# A minibinder against a transposase IS4-like domain

A leucine at the very end of the target chain marked one edge of this site, beside a stretch of charged side chains and a hydrophobic helical face. The target was a transposase IS4-like domain-containing protein from Alphaproteobacteria, possibly a single domain of it. Every structure and binding outcome here was computed, and none was measured.

Target sequence: MRDSGLLDAINAVLVAGVRVAEGRATEPTAGIIDSQSVKTTEAGGPRGYDAGKKIKGRKRHIATDTAGSLLDALILPADVQDRDAAPGLLERCRDAYPSLARFFADGGYAGPKLETAIAHIDRLAIEIVKRSDTRSFVILPRRWVVERTIAWLNRCRRLAKDWEASIASSEAWLIIASIRRMTRRIAKLEL

Starting 65-residue minibinder: MTYEELKEIYAKRESEVKDYMSENGMKILIKFKAVVERETDDPIERVRLIIDFLEQVYEYRKALQ

Structure prediction before any mutation:
């Protein structure tokens, strides 16, 4: 079922299409990384416990451009920490979008562990955005962008929980939802 | 649904979309099709993915009426 190369390639061509349709540069230079814990069902499969949110299930680690289009996602058991999941996601994003130079992230991504883990990625920086940073009103709207994407995912019935036995199937549904969202946006802009 | 039924849906939706999609929108569709053809050799998978794109556009336009 999961052909990550196919779905990822489709998602990427639509990211470029949406960006151009919105009057932006074809290639993203900045992104936003975040995560969302979701409950799993009796279908089973790999999962963990997110003690902070008291959720037994999985985490969707997502990266968007600054307008909220999904660049990539990585689903892991919910007990994997955000900073431990981030290097793999950032590497995949940079491979698919070579123009990315920085990511905005919340404090859960702060610290030398992540910085060391991504030091091999040439010219990629992480910028931590704190809720208390009143000097950076531009950055605050960008954090809300990824929160809107997460909220949209929650409204998709198939994504309100993780209904899939396999993580690969869960990732495929997430990317399919992203593809459909962008296609509708293109229709709005280009009809 | 059979492959032949899928091809009929494809042809109908593509014809309709060509009647009203902007030149920029058609360029996006062409790039989308090229990616699908590059990434899979399965003719049924190709047709289904392209139909999904065309149906999202068609359904949006229908909602405007």
């Amino acid at each position: 079922m999961r052909d990550s190369g196919l779905l990822d390639a489709i998602n990427a061509v639509l990211v470029a299409g949406v960006r151009v349709a919105e009057g932006r540069a074809t290639e993203p230079t900045a992104g936003i990384i975040d995560s969302q814990s979701v409950k799993t069902t009796e279908a089973g499969g790999p999962r963990g416990y997110d003690a902070g949110k008291k959720i037994k299930g999985r985490k969707r680690h997502i990266a968007t451009d600054t307008a909220g289009s999904l660049l990539d996602a990585l689903i892991l058991p919910a007990d994997v920490q955000d900073r431990d999941a981030a290097p793999g996601l950032l590497e995949r994003c940079r491979d698919a979008y070579p123009s990315l130079a920085r990511f905005f992230a919340d404090g859960g991504y702060a610290g030398p562990k992540l910085e060391t883990a991504i030091a091999h990625i040439d010219r990629l920086a992480i910028e931590i955005v704190k809720r208390s940073d009143t000097r950076s009103f531009v950055i605050l709207p960008r954090r809300w962008v990824v929160e809107r994407t997460i909220a949209w995912l929650n409204r998709c019935r198939r994504l309100a929980k993780d209904w899939e036995a396999s993580i690969a199937s869960s990732e495929a549904w997430l990317i399919i939802a992203s593809i459909r969202r962008m296609t509708r946006r293109i229709a709005k802009l280009e009809l | 649904m059979t492959y032949e039924e899928l091809k009929e849906i494809y042809a109908k939706r593509e014809s309709e979309v060509k009647d009203y999609m902007s030149e920029n929108g058609m360029k996006i569709l062409i790039k989308f099709k090229a990616v699908v053809e590059r990434e899979t050799d399965d003719p049924i998978e190709r047709v289904r993915l392209i139909i999904d794109f065309l149906e999202q556009v068609y359904e949006y336009r229908k909602a405007l009426q």

Each mutant was made from the running best, which at first was this starting design.

## The hydrophobic face and its charged borders

We began with E39T+F53L. The binder's E39, on helix 2, lay against target L6 and A9, and F53, on helix 3, against target L14 and T183. Together the mutations produced a large loss in predicted binding. No reliable complex emerged, perhaps because both shorter side chains left surface uncovered.

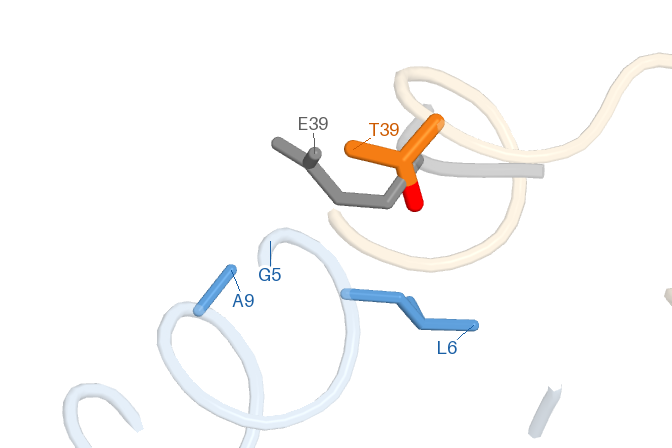
E39T near target G5, L6 and A9, with the old side chain gray, the new one orange and target residues blue. Each close-up shows one of several predicted models, with close polar atoms joined by dashes; the text follows the consensus of the predictions, so the two can differ.

K31F+R61N replaced a helix 2 lysine that grazed target V13 and a helix 3 arginine resting on the terminal leucine, target L191. Modelled binding came out far weaker than for the running best. The binder could not be placed with confidence, leaving the cause open.

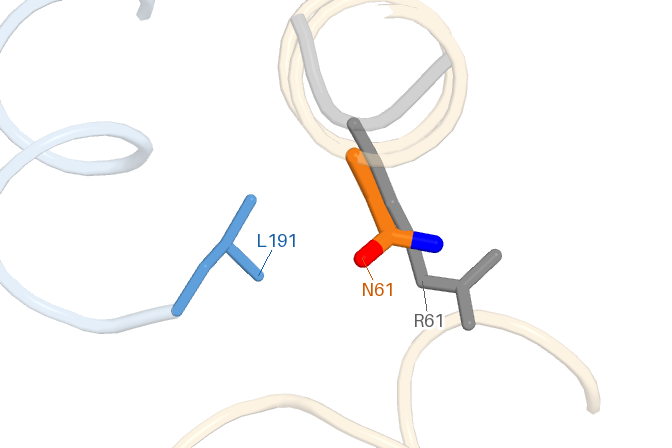
R61N beside target L191.

D52A+Q56E changed helix 3, where D52 formed a salt bridge with target R180 and Q56 touched target R180 and T183. The pair was roughly neutral for predicted binding and was not kept. A52 made no lasting contact, while E56 bridged to target R180 and R184, so one charge may have stood in for the other.

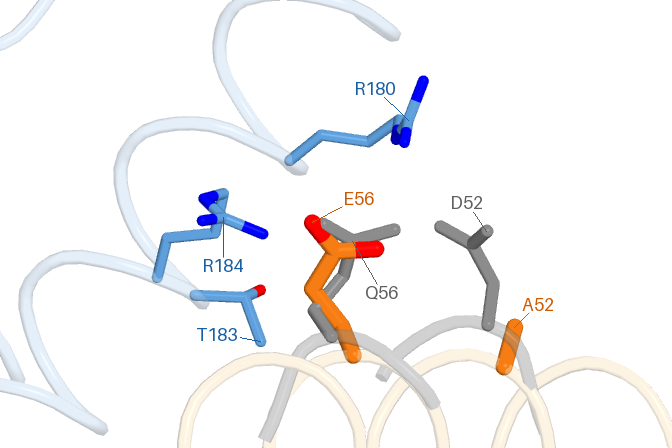
D52A+Q56E with target R180, T183 and R184.

E39L+F53A again altered the glutamate against target L6 and A9 and the ring against target L14 and T183. It produced a steep drop in computed binding, with no dependable bound arrangement. Removing the ring plausibly left a hollow, though the two mutations were not separated.

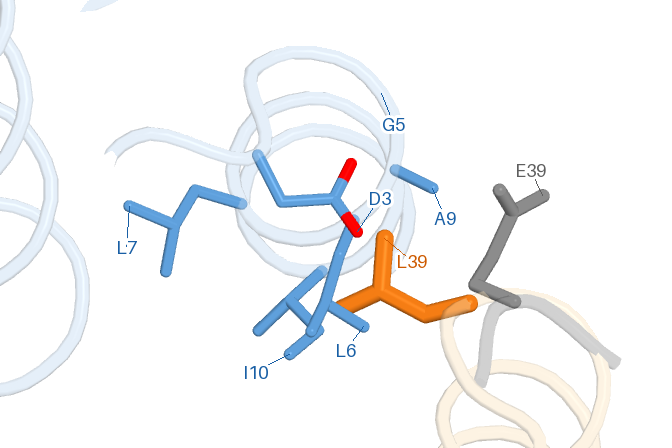
E39L laid onto the earlier design's pose, near target L6, A9 and I10.

I44Y+Q56E combined a helix 3 position lacking steady target contact with the glutamine against target R180 and T183. Predicted binding came out stronger, and this mutant became the running best. E56 paired with target R180 and R184, binder D52 lost its salt bridge, and Y44 stayed off the target. Glutamate seemed suited to the two arginines, but Q56E had also been in a neutral pair, so Y44 or the retained D52 may have mattered.

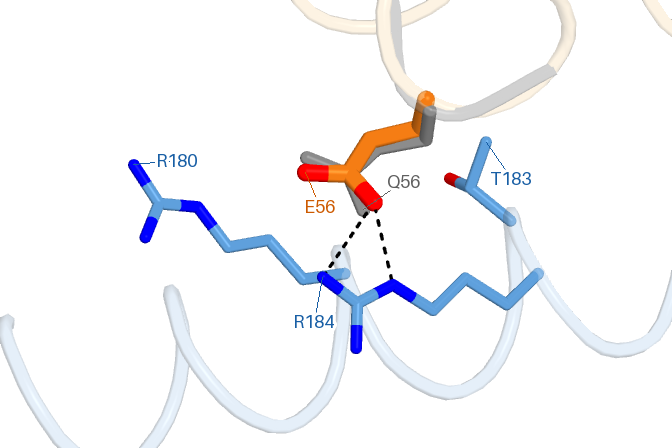
Q56E facing target R180, T183 and R184.

## Helix 2 and the target's tail

G25K+E39R put positive charges on helix 2, where G25 skimmed target E190 and E39 met target L6 and A9. The combination was strongly unfavorable for predicted binding and gave no trustworthy pose. Crowding at the former glycine and charge reversal at 39 were both possible causes.

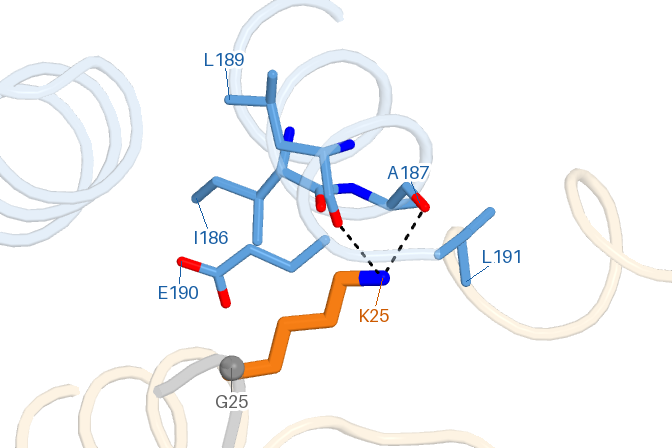
G25K near target I186, E190 and L191.

R38H+R61K exchanged two binder arginines, one brushing target A9 and the other lying against target L191. Introduced into the running best, it produced a large loss in modelled binding. H38 had no stable contact, K61 hardly reached L191, and binder N24 lost its hydrogen bond to target E190. Keeping a positive charge at 61 was apparently not enough for this pair.

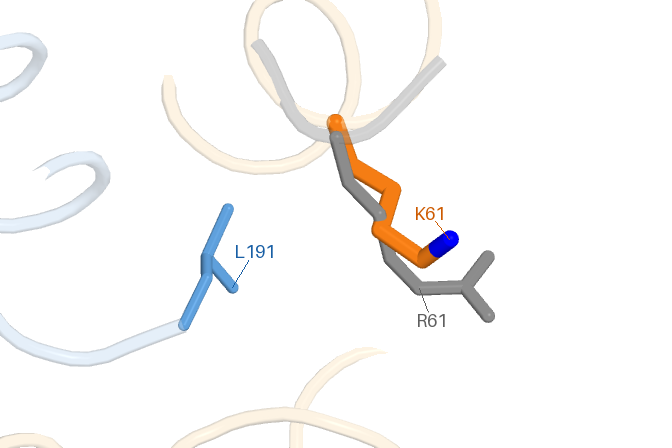
R61K beside target L191.

M21H+G25Y altered a loop methionine lightly touching target E190 and L191, and the glycine near E190. Computed binding came out weaker. Y25 reached L191, but H21 made no steady contact and binder S22 lost its hydrogen bonds to the E190 backbone. The added ring may have displaced the loop.

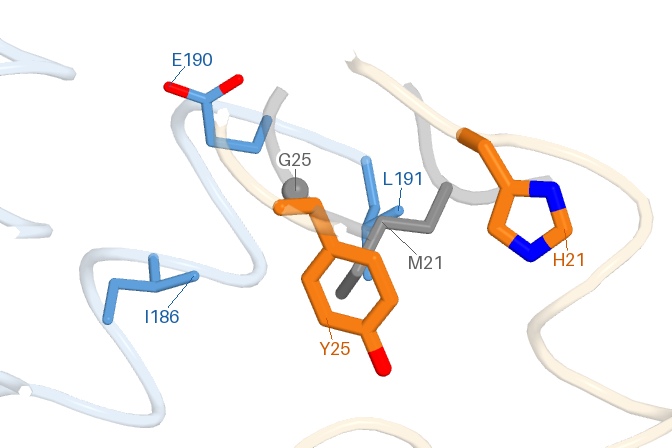
M21H+G25Y with target I186, E190 and L191.

In I28D+K31I, the original isoleucine sat against target G17 and I186, and the lysine grazed target V13. The mutations were highly unfavorable for predicted binding, and no convincing complex formed. Burying an aspartate on a nonpolar patch was a likely cost.

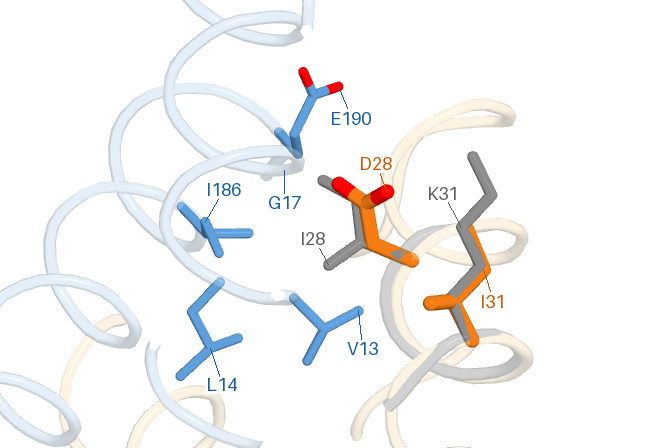
I28D+K31I laid onto the earlier design's pose, near target V13, G17 and I186.

I28V+E56W trimmed that same isoleucine and replaced the glutamate bridging target R180 and R184. It produced a large fall in expected binding, with the binder's placement uncertain. Tryptophan could not supply those salt bridges, and valine may have underfilled the space over target G17.

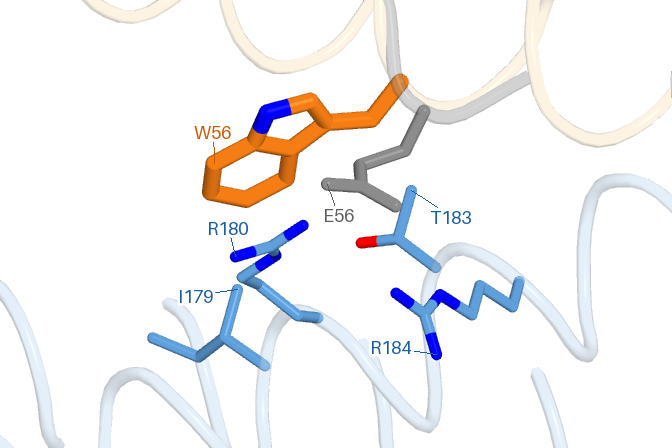
E56W near target R180, T183 and R184.

I28N+E39W changed the binder's contacts with target G17 and I186 and with target L6 and A9. Predicted binding came out far weaker, again without a reliable pose. A polar amide probably suited the nonpolar patch poorly, although the bulky tryptophan could also have been responsible.

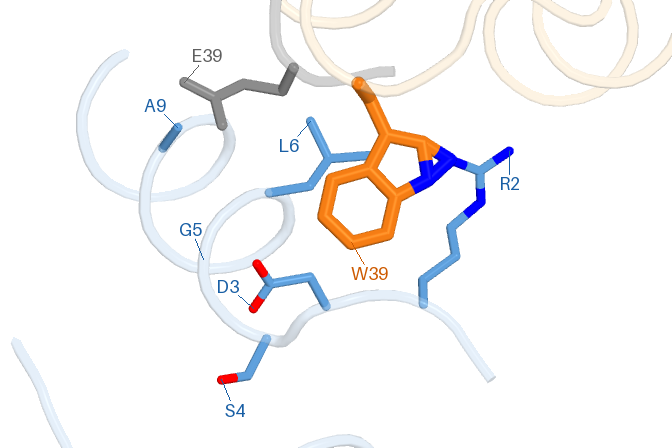
E39W near target G5, L6 and A9.

## Around the terminal leucine and back along the helices

S22Q+N24R replaced two binder residues hydrogen bonded to target E190, one in the loop and one on helix 2. The pair was unfavorable for modelled binding. R24 gained a salt bridge to E190 and a hydrogen bond to the backbone of target A21, while Q22 kept the backbone pairing but lost serine's other hydrogen bonds. Those short-range bonds may have been worth more than the additions.

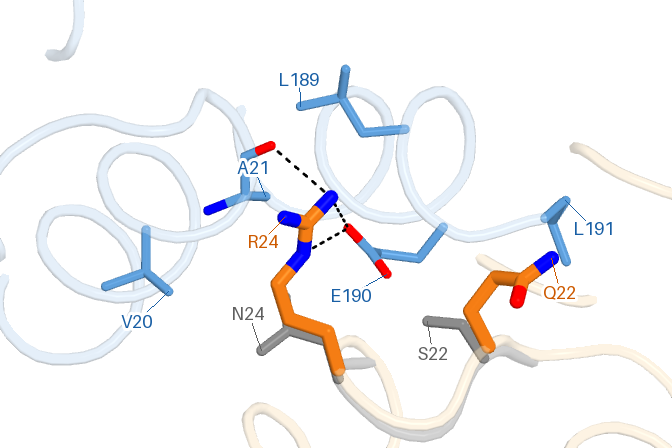
S22Q+N24R with target V20, A21 and E190.

V35T+R61F altered a helix 2 valine nestled among target A9, I10 and V13, and the arginine on target L191. It produced a large loss in predicted binding. T35 kept the same neighbors, F61 only brushed L191, and binder Y20 and N24 lost their hold on the tail. A hydroxyl in hydrophobic surroundings, a loosened tail, or both could explain this.

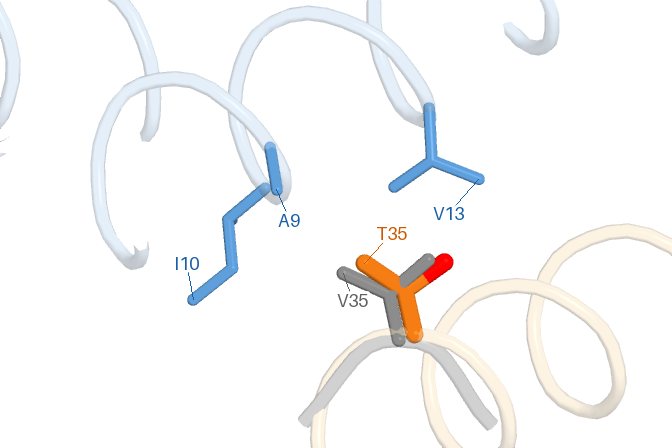
V35T among target A9, I10 and V13.

N24H+R61M changed the asparagine bonded to target E190 and the arginine against target L191. Computed binding came out much weaker. H24 bonded to the backbone of target G17 and touched target V20, A21 and E190, but M61 scarcely met L191. Binder Y20 left L191 and F53 left target L14, suggesting a shift across the interface.

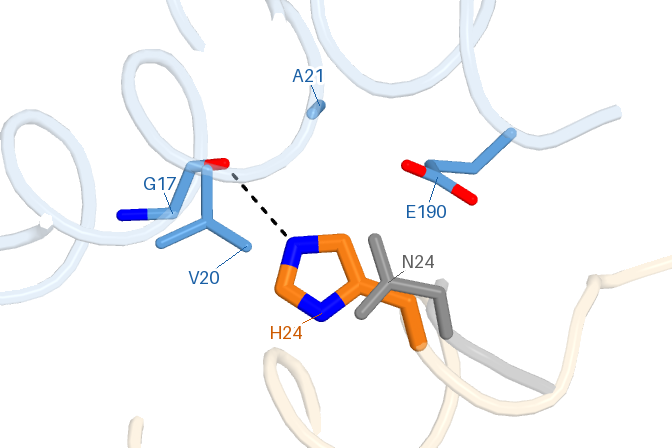
N24H with target G17, V20, A21 and E190.

Y60V+L64R changed the end of helix 3, where Y60 lay against target A187, K188 and L191, and L64 had no steady partner. The pair was favorable for predicted binding and became the running best. V60 kept those neighbors and added target R184, while R64 hydrogen bonded to the backbone of K188 and L191. Binder R61 no longer rested on L191. The smaller valine may have let the helix settle as arginine secured the tail, but neither was tested alone.

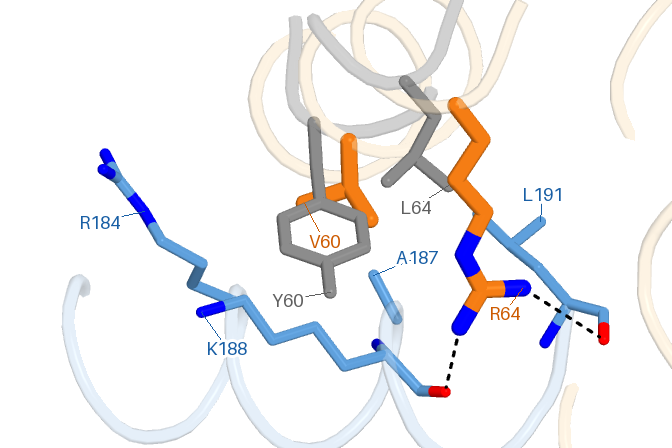
Y60V+L64R with target R184, A187, K188 and L191.

N24E+L54F replaced an asparagine that by now only grazed target E190 and a helix 3 leucine without steady target contact. It produced essentially no change in predicted binding and was not carried forward. E24 skimmed target V20 and E190 and F54 stayed out of contact, so both seemed peripheral.

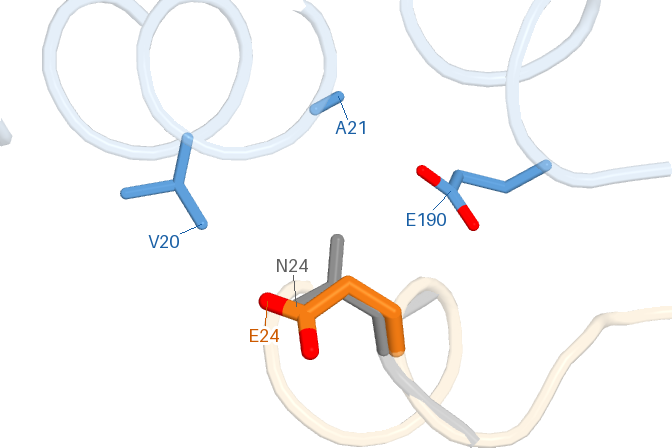
N24E near target V20, A21 and E190.

K31Y+E39M changed the lysine brushing target V13 and the glutamate against target L6 and A9. Modelled binding came out far weaker than for the running best. Y31 still only grazed V13, M39 added target G5 to the old contacts, and binder E45 lost target L6. These small shifts did not explain so large a drop.

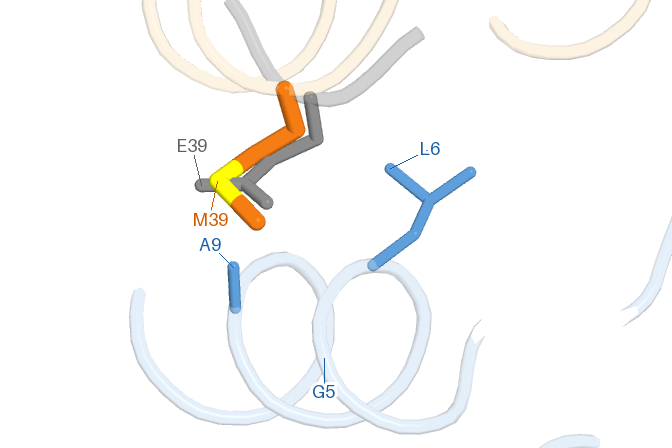
E39M beside target G5, L6 and A9.

## The whole interface

The overall best carried I44Y+Q56E+Y60V+L64R. It had a confidently modelled interface and was predicted to bind far better than the start.

Final sequence: MTYEELKEIYAKRESEVKDYMSENGMKILIKFKAVVERETDDPYERVRLIIDFLEEVYEVRKARQ

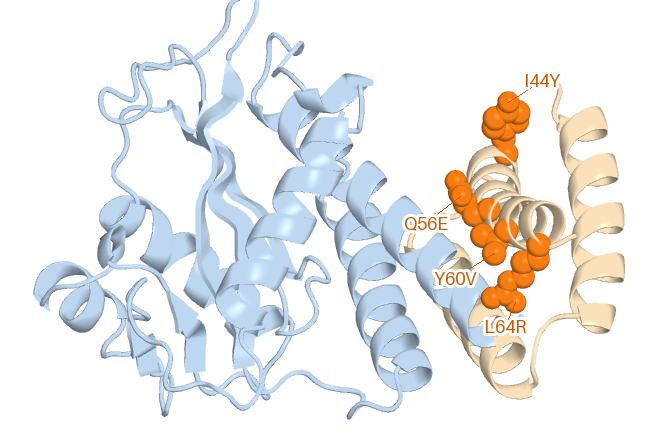
The final complex, with the target pale blue, the binder pale orange and side chains that differ from the start as orange spheres.

So what did this target want? The predictions favored a hydrophobic center, with binder I28 over target G17 and I186, and binder F32, V35, V36, L49 and F53 covering the face from target L6 to L14. Beside it, they favored a glutamate at binder position 56, between target R180 and R184. Around the target's tail, they favored a small hydrogen-bonding serine at 22, nonpolar contact from Y20, V57 and V60, and an arginine at 64 reaching the target backbone.

The predictions disfavored mutants with smaller or polar residues at binder position 28, a hydroxyl at 35, a smaller side chain at 53, or bulk at 25 or 56. Every mutant replacing E39 or R61 also fared far worse, although contacts did not fully explain why. Because all mutations came in pairs, these cautions were firmer for the combinations than for any single position.